The target is the excreted virulence factor EspC (type VII ESX diderm) from Amycolatopsis, possibly a single domain of it.

Target sequence: MIGFETDLQDLRDASGHLGAAADAAEQAHAGVRKLDVPTAPEGGGIFDIGAMMPVYNVFGRTLGMPAVSQAFEKHREQILDLIGQLQRSTRDTSHALLTVADMYAKAEADAQASLHRAAQG

Starting binder: DAFEELEEILIDFIRRIMKYLFRVIRILIRILKDDPNLTEEAKEILKKIIRFLLRFIEDLRVYSRNGDTSDNPDLRELFDEFEEVSEEIEEVIE

All structures and binding outcomes here are computed predictions, and none has been measured.

## Mutant 1: p.Asp68Glu

Asp68, in a binder loop, only grazes the target's His75. Lengthening it to glutamate is predicted to be tolerated, with no real gain. Glu68 hydrogen bonds to His75, but a bond at this edge probably replaces equally good bonds to water. The starting design remains the running best.

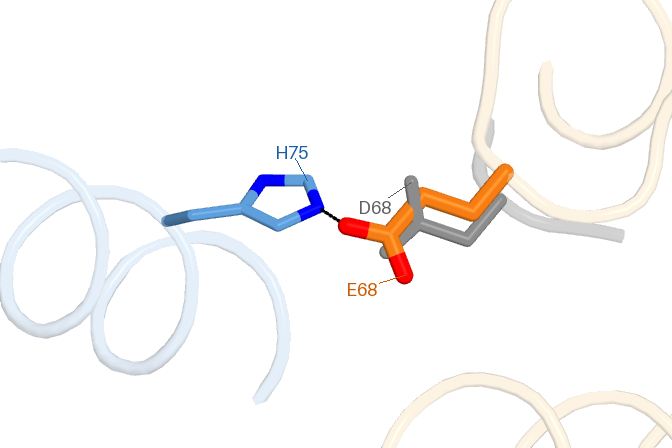
p.Asp68Glu beside target His75, with the old side chain gray, the new one orange and the target blue. Here and below, any dashes link polar atoms that lie close in one sampled model; the text counts only contacts that most of the models share.

## Mutant 2: p.Arg16Lys

On the binder's first helix, Arg16 rests against target Ala24 and hydrogen bonds to Gln27. With lysine here, the mutant scores level with the running best and is not kept. Lys16 retains the Ala24 contact but loses the hydrogen bond, which suggests that bond contributes little.

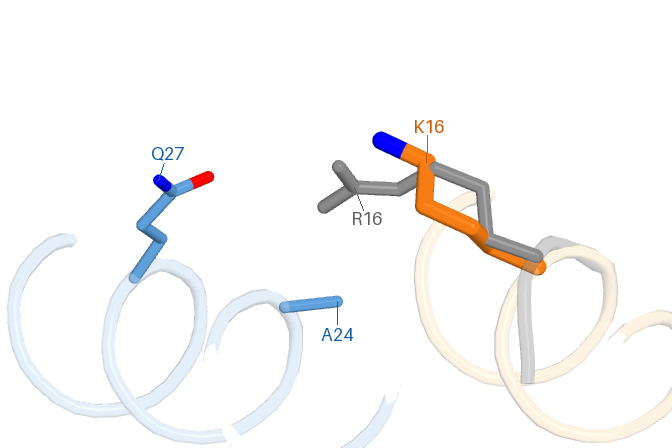
p.Arg16Lys with target Ala24 and Gln27.

## Mutant 3: p.Asp35Ser

The binder's loop residue Asp35 hydrogen bonds to target Tyr104 and lies against the similarly charged Asp7. Computed binding holds steady with serine. Ser35 hydrogen bonds to both target residues, and binder Leu6 gains contact with target Phe72. Removing a repulsion looks attractive, but this one may be mild. Asp35 stays.

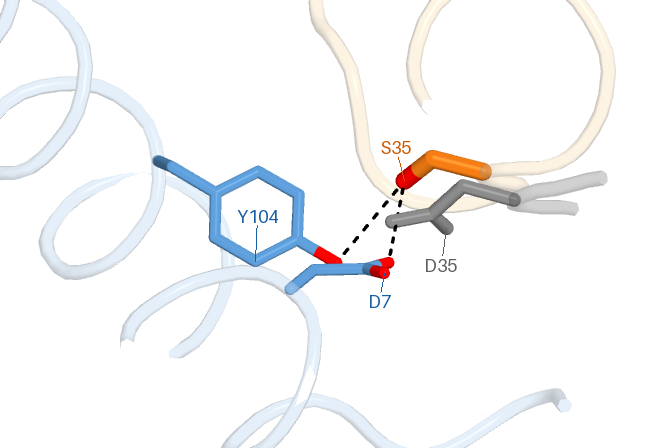
p.Asp35Ser with target Asp7 and Tyr104.

## Mutant 4: p.Arg30Gln

Arg30, late in the binder's first helix, forms salt bridges with target Asp7 and Asp10. The change to glutamine is expected to hurt, so it is dropped. Gln30 finds no lasting partner, and although binder Leu6 again picks up target Phe72, that does not compensate. Shorter and uncharged, glutamine probably cannot replace arginine's attraction to this acidic patch.

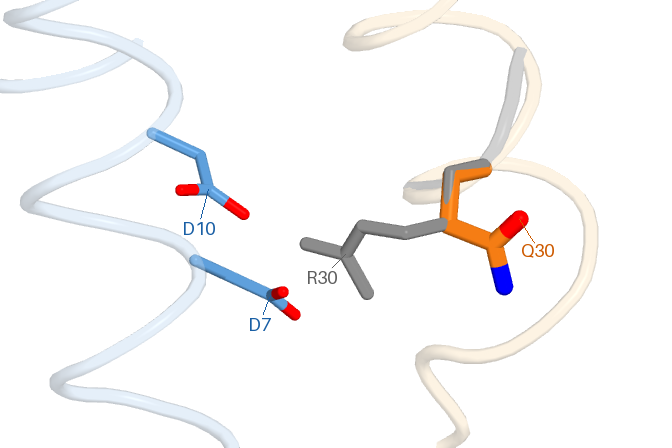
p.Arg30Gln with target Asp7 and Asp10.

## Mutant 5: p.Ile9Val

Ile9, on the binder's first helix, nestles among target Ala28, Gly31, Val32 and Leu35. The valine mutant is predicted to bind worse than the running best. Val9 reaches only Ala28, so removing a single carbon appears to leave this nonpolar hollow underfilled. Ile9 is retained.

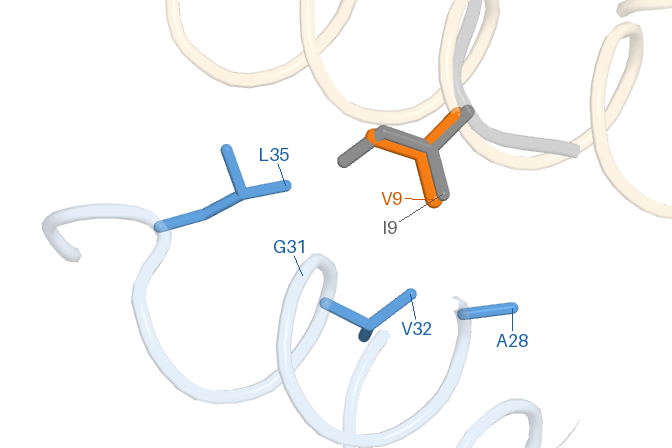
p.Ile9Val with target Ala28, Gly31, Val32 and Leu35.

## Mutant 6: p.Arg16Ser

This change puts a small, neutral serine in place of binder Arg16, the partner of target Ala24 and Gln27. It is predicted to be tolerated but brings no advantage, and Arg16 stays. Ser16 merely brushes Ala24. Taken with the lysine mutant, this suggests that neither length nor charge matters much here.

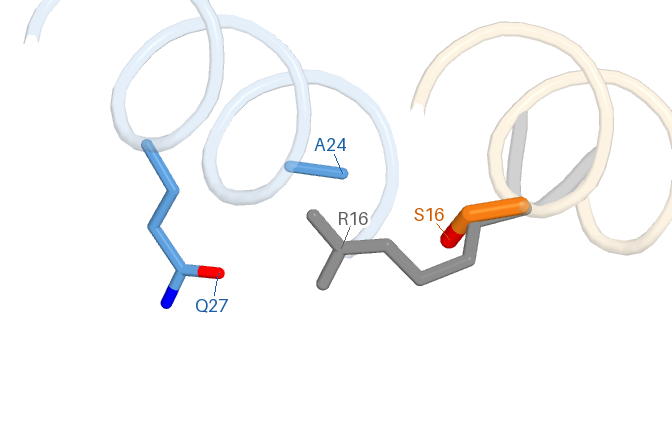
p.Arg16Ser with target Ala24 and Gln27.

## Mutant 7: p.Val24Leu

Val24 faces target Ala14 and Leu18 from the binder's first helix. With leucine, computed binding goes down sharply, and the change is discarded. Leu24 keeps Ala14 but loses Leu18. Elsewhere, binder Phe3, Leu6 and Phe13 gain target Ala71, Phe72 and Ile83, respectively. The larger side chain may not fit this space, forcing the helix to sit differently.

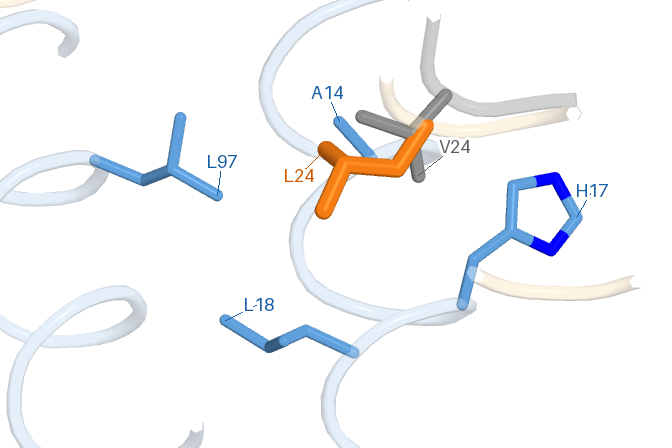
p.Val24Leu with target Ala14, His17, Leu18 and Leu97.

## Mutant 8: p.Asp68His

Histidine replaces binder Asp68, which makes only glancing contact with target His75. The mutant is predicted to bind about as well as the running best and is set aside. His68 lies against His75, but as with glutamate, closer contact at this edge seems to count for little.

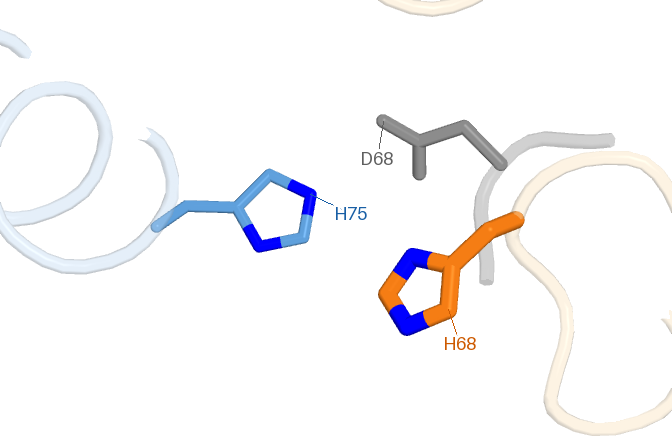
p.Asp68His with target His75.

## Mutant 9: p.Phe56Gln

Phe56, on the binder's second helix, leans on target Leu86. The glutamine mutant scores above the running best and takes its place. Gln56 still touches Leu86, while binder Leu6, Phe13 and Leu60 gain target Phe72, Ile83 and Leu82, respectively. Removing the bulky ring may let the helices settle closer, and an amide may better suit the nearby polar target residue Ser89.

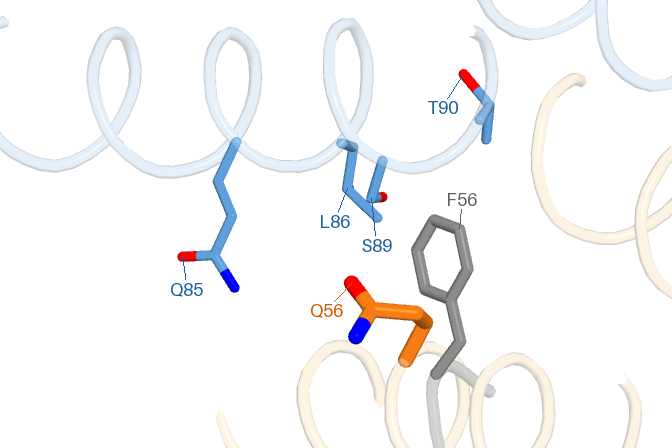
p.Phe56Gln with target Gln85, Leu86, Ser89 and Thr90.

## Mutant 10: p.Ala42Ile

Ala42, early in the binder's second helix, scarcely reaches target Val100 and Met103. Isoleucine here is predicted to be advantageous, and the mutant, which also carries Gln56, becomes the running best. Ile42 sits against target Met103 and Tyr104, although binder Ile49 loses target Thr93. The larger nonpolar side chain probably buries surface that alanine leaves uncovered.

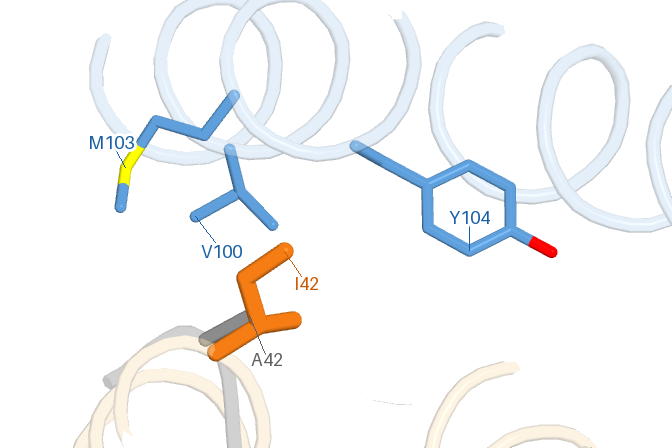
p.Ala42Ile with target Val100, Met103 and Tyr104.

## Mutant 11: p.Asn37Arg

Asn37, in the loop between the binder's first and second helices, has no consistent target partner. Computed binding is essentially unchanged with arginine, so Asn37 stays. Arg37 reaches target Phe4 and Tyr104, while binder Leu6 loses target Arg76. Holding a long, flexible side chain still may cost as much as its contacts return.

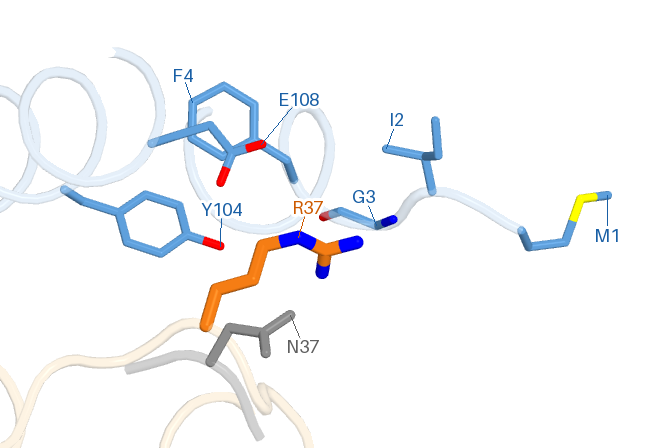
p.Asn37Arg with target Met1, Ile2, Gly3, Phe4, Tyr104 and Glu108.

## Mutant 12: p.Asp35Ser

This change returns in a binder that now carries Ile42 and Gln56. Asp35 still sits by the target's acidic Asp7, and both touches and hydrogen bonds to Tyr104. Serine is again expected neither to help nor to hurt, and is not adopted. Ser35 hydrogen bonds to Asp7 and Tyr104, and binder Leu6 loses target Arg76. The like charges appear to cost little in either background.

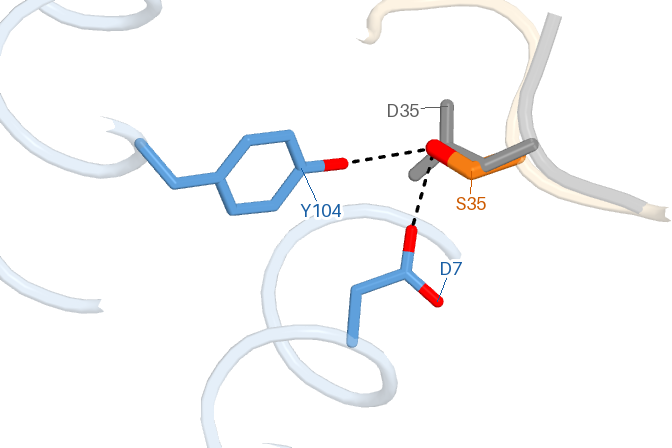
p.Asp35Ser in the updated binder, with target Asp7 and Tyr104.

## Mutant 13: p.Leu6Met

In the running best, Leu6 of the first helix is surrounded by target Val32, Leu35, Phe72, His75, Arg76 and Ile79. The methionine mutant scores about the same, and Leu6 is kept. Met6 has the same partners, while binder Phe3 gains target Pro38 and binder Ile17 gains target Leu86. Methionine, similar in size and flexible, presumably fills the pocket equally well.

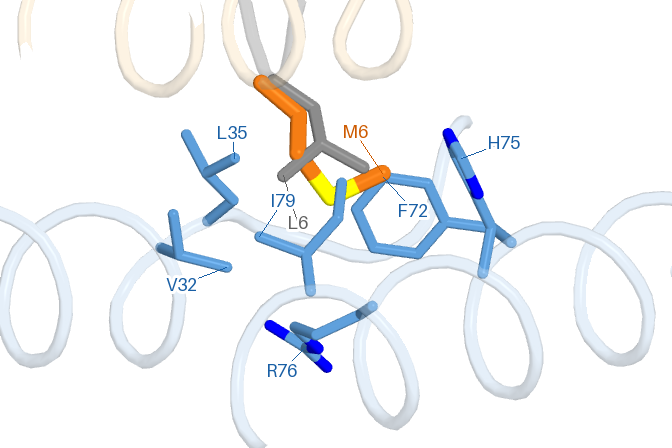
p.Leu6Met with target Val32, Leu35, Phe72, His75, Arg76 and Ile79.

## Mutant 14: p.Ala2Ser

Ala2, at the start of the binder's first helix, touches target Pro38 and Phe72. Serine is predicted to be tolerated without benefit and is not carried forward. Ser2 keeps Phe72 and hydrogen bonds to the backbone of target Asp36, while binder Phe3 takes over Pro38. The polar gain may simply balance the nonpolar contact given up.

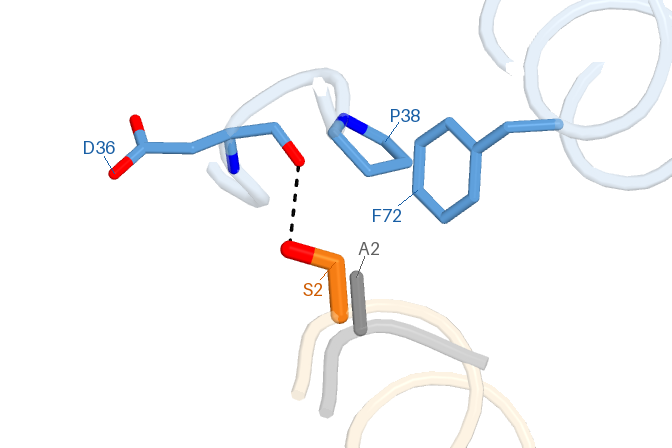
p.Ala2Ser with target Asp36, Pro38 and Phe72.

## Mutant 15: p.Asp34Glu

Asp34 ends the binder's first helix and makes no stable contact with the target. With glutamate, computed binding barely moves, and the running best stands. Glu34 keeps the charge and also finds no partner, which likely explains the result. Binder Phe13 loses target Ala24, with no apparent cost.

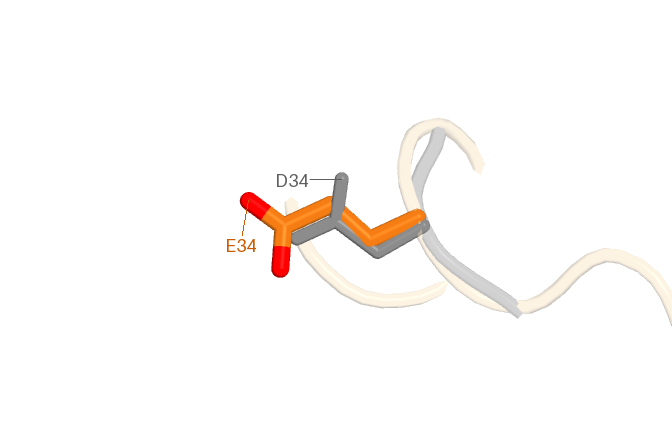
p.Asp34Glu, with no target residue near enough to be drawn.

## Mutant 16: p.Arg23Lys

Arg23, on the binder's first helix, lies alongside target His17. The lysine mutant is predicted to bind neither better nor worse, so Arg23 remains. Lys23 preserves the contact, suggesting that either long, basic side chain serves here.

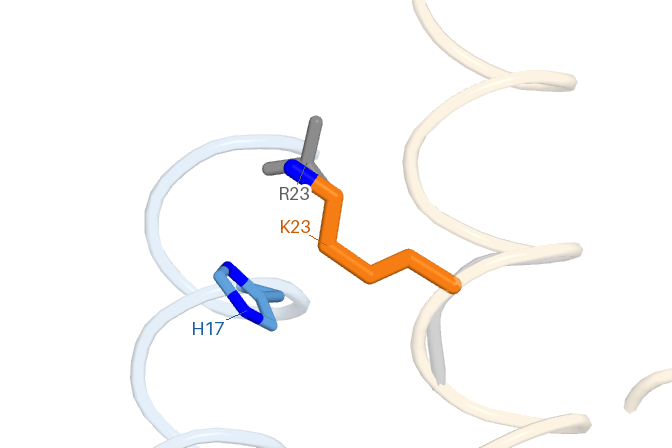
p.Arg23Lys with target His17.

## What this target wants from a binder

The best design overall is mutant 10, which carries p.Phe56Gln and p.Ala42Ile and is predicted to bind better than the start. Its interface is modelled with confidence, and in this final structure Gln56 hydrogen bonds to target Ser89.

Final binder: DAFEELEEILIDFIRRIMKYLFRVIRILIRILKDDPNLTEEIKEILKKIIRFLLRQIEDLRVYSRNGDTSDNPDLRELFDEFEEVSEEIEEVIE

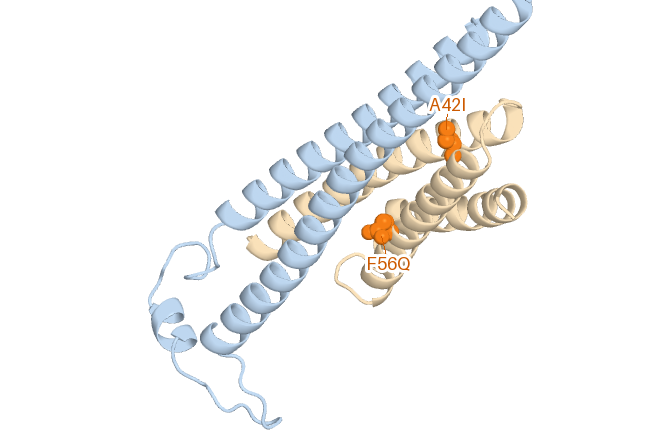
The final complex, with the target pale blue, the binder pale orange and the changed side chains as orange spheres.

The predictions favor a largely nonpolar binder face, with each side chain sized to its site. On the first helix, position 6 takes leucine or methionine in the pocket around target Val32 and Ile79. Position 9 prefers isoleucine to valine against target Ala28 and Val32, whereas position 24 strongly prefers valine to leucine against target Ala14 and Leu18. Binder Phe13, Tyr20, Ile27 and Ile31 extend this face, though they are untested.

On the second helix, the predictions favor isoleucine over alanine at position 42, against target Met103 and Tyr104, and glutamine over phenylalanine at position 56, near target Leu86 and Ser89. The charge to preserve is binder Arg30, opposite target Asp7 and Asp10.

The changes to avoid are shrinking position 9, enlarging position 24 and neutralizing position 30. Those tried at binder positions 2, 16, 23, 34, 35, 37 and 68 leave computed binding about the same, even when they add a hydrogen bond, so a new contact alone is weak evidence of a better design.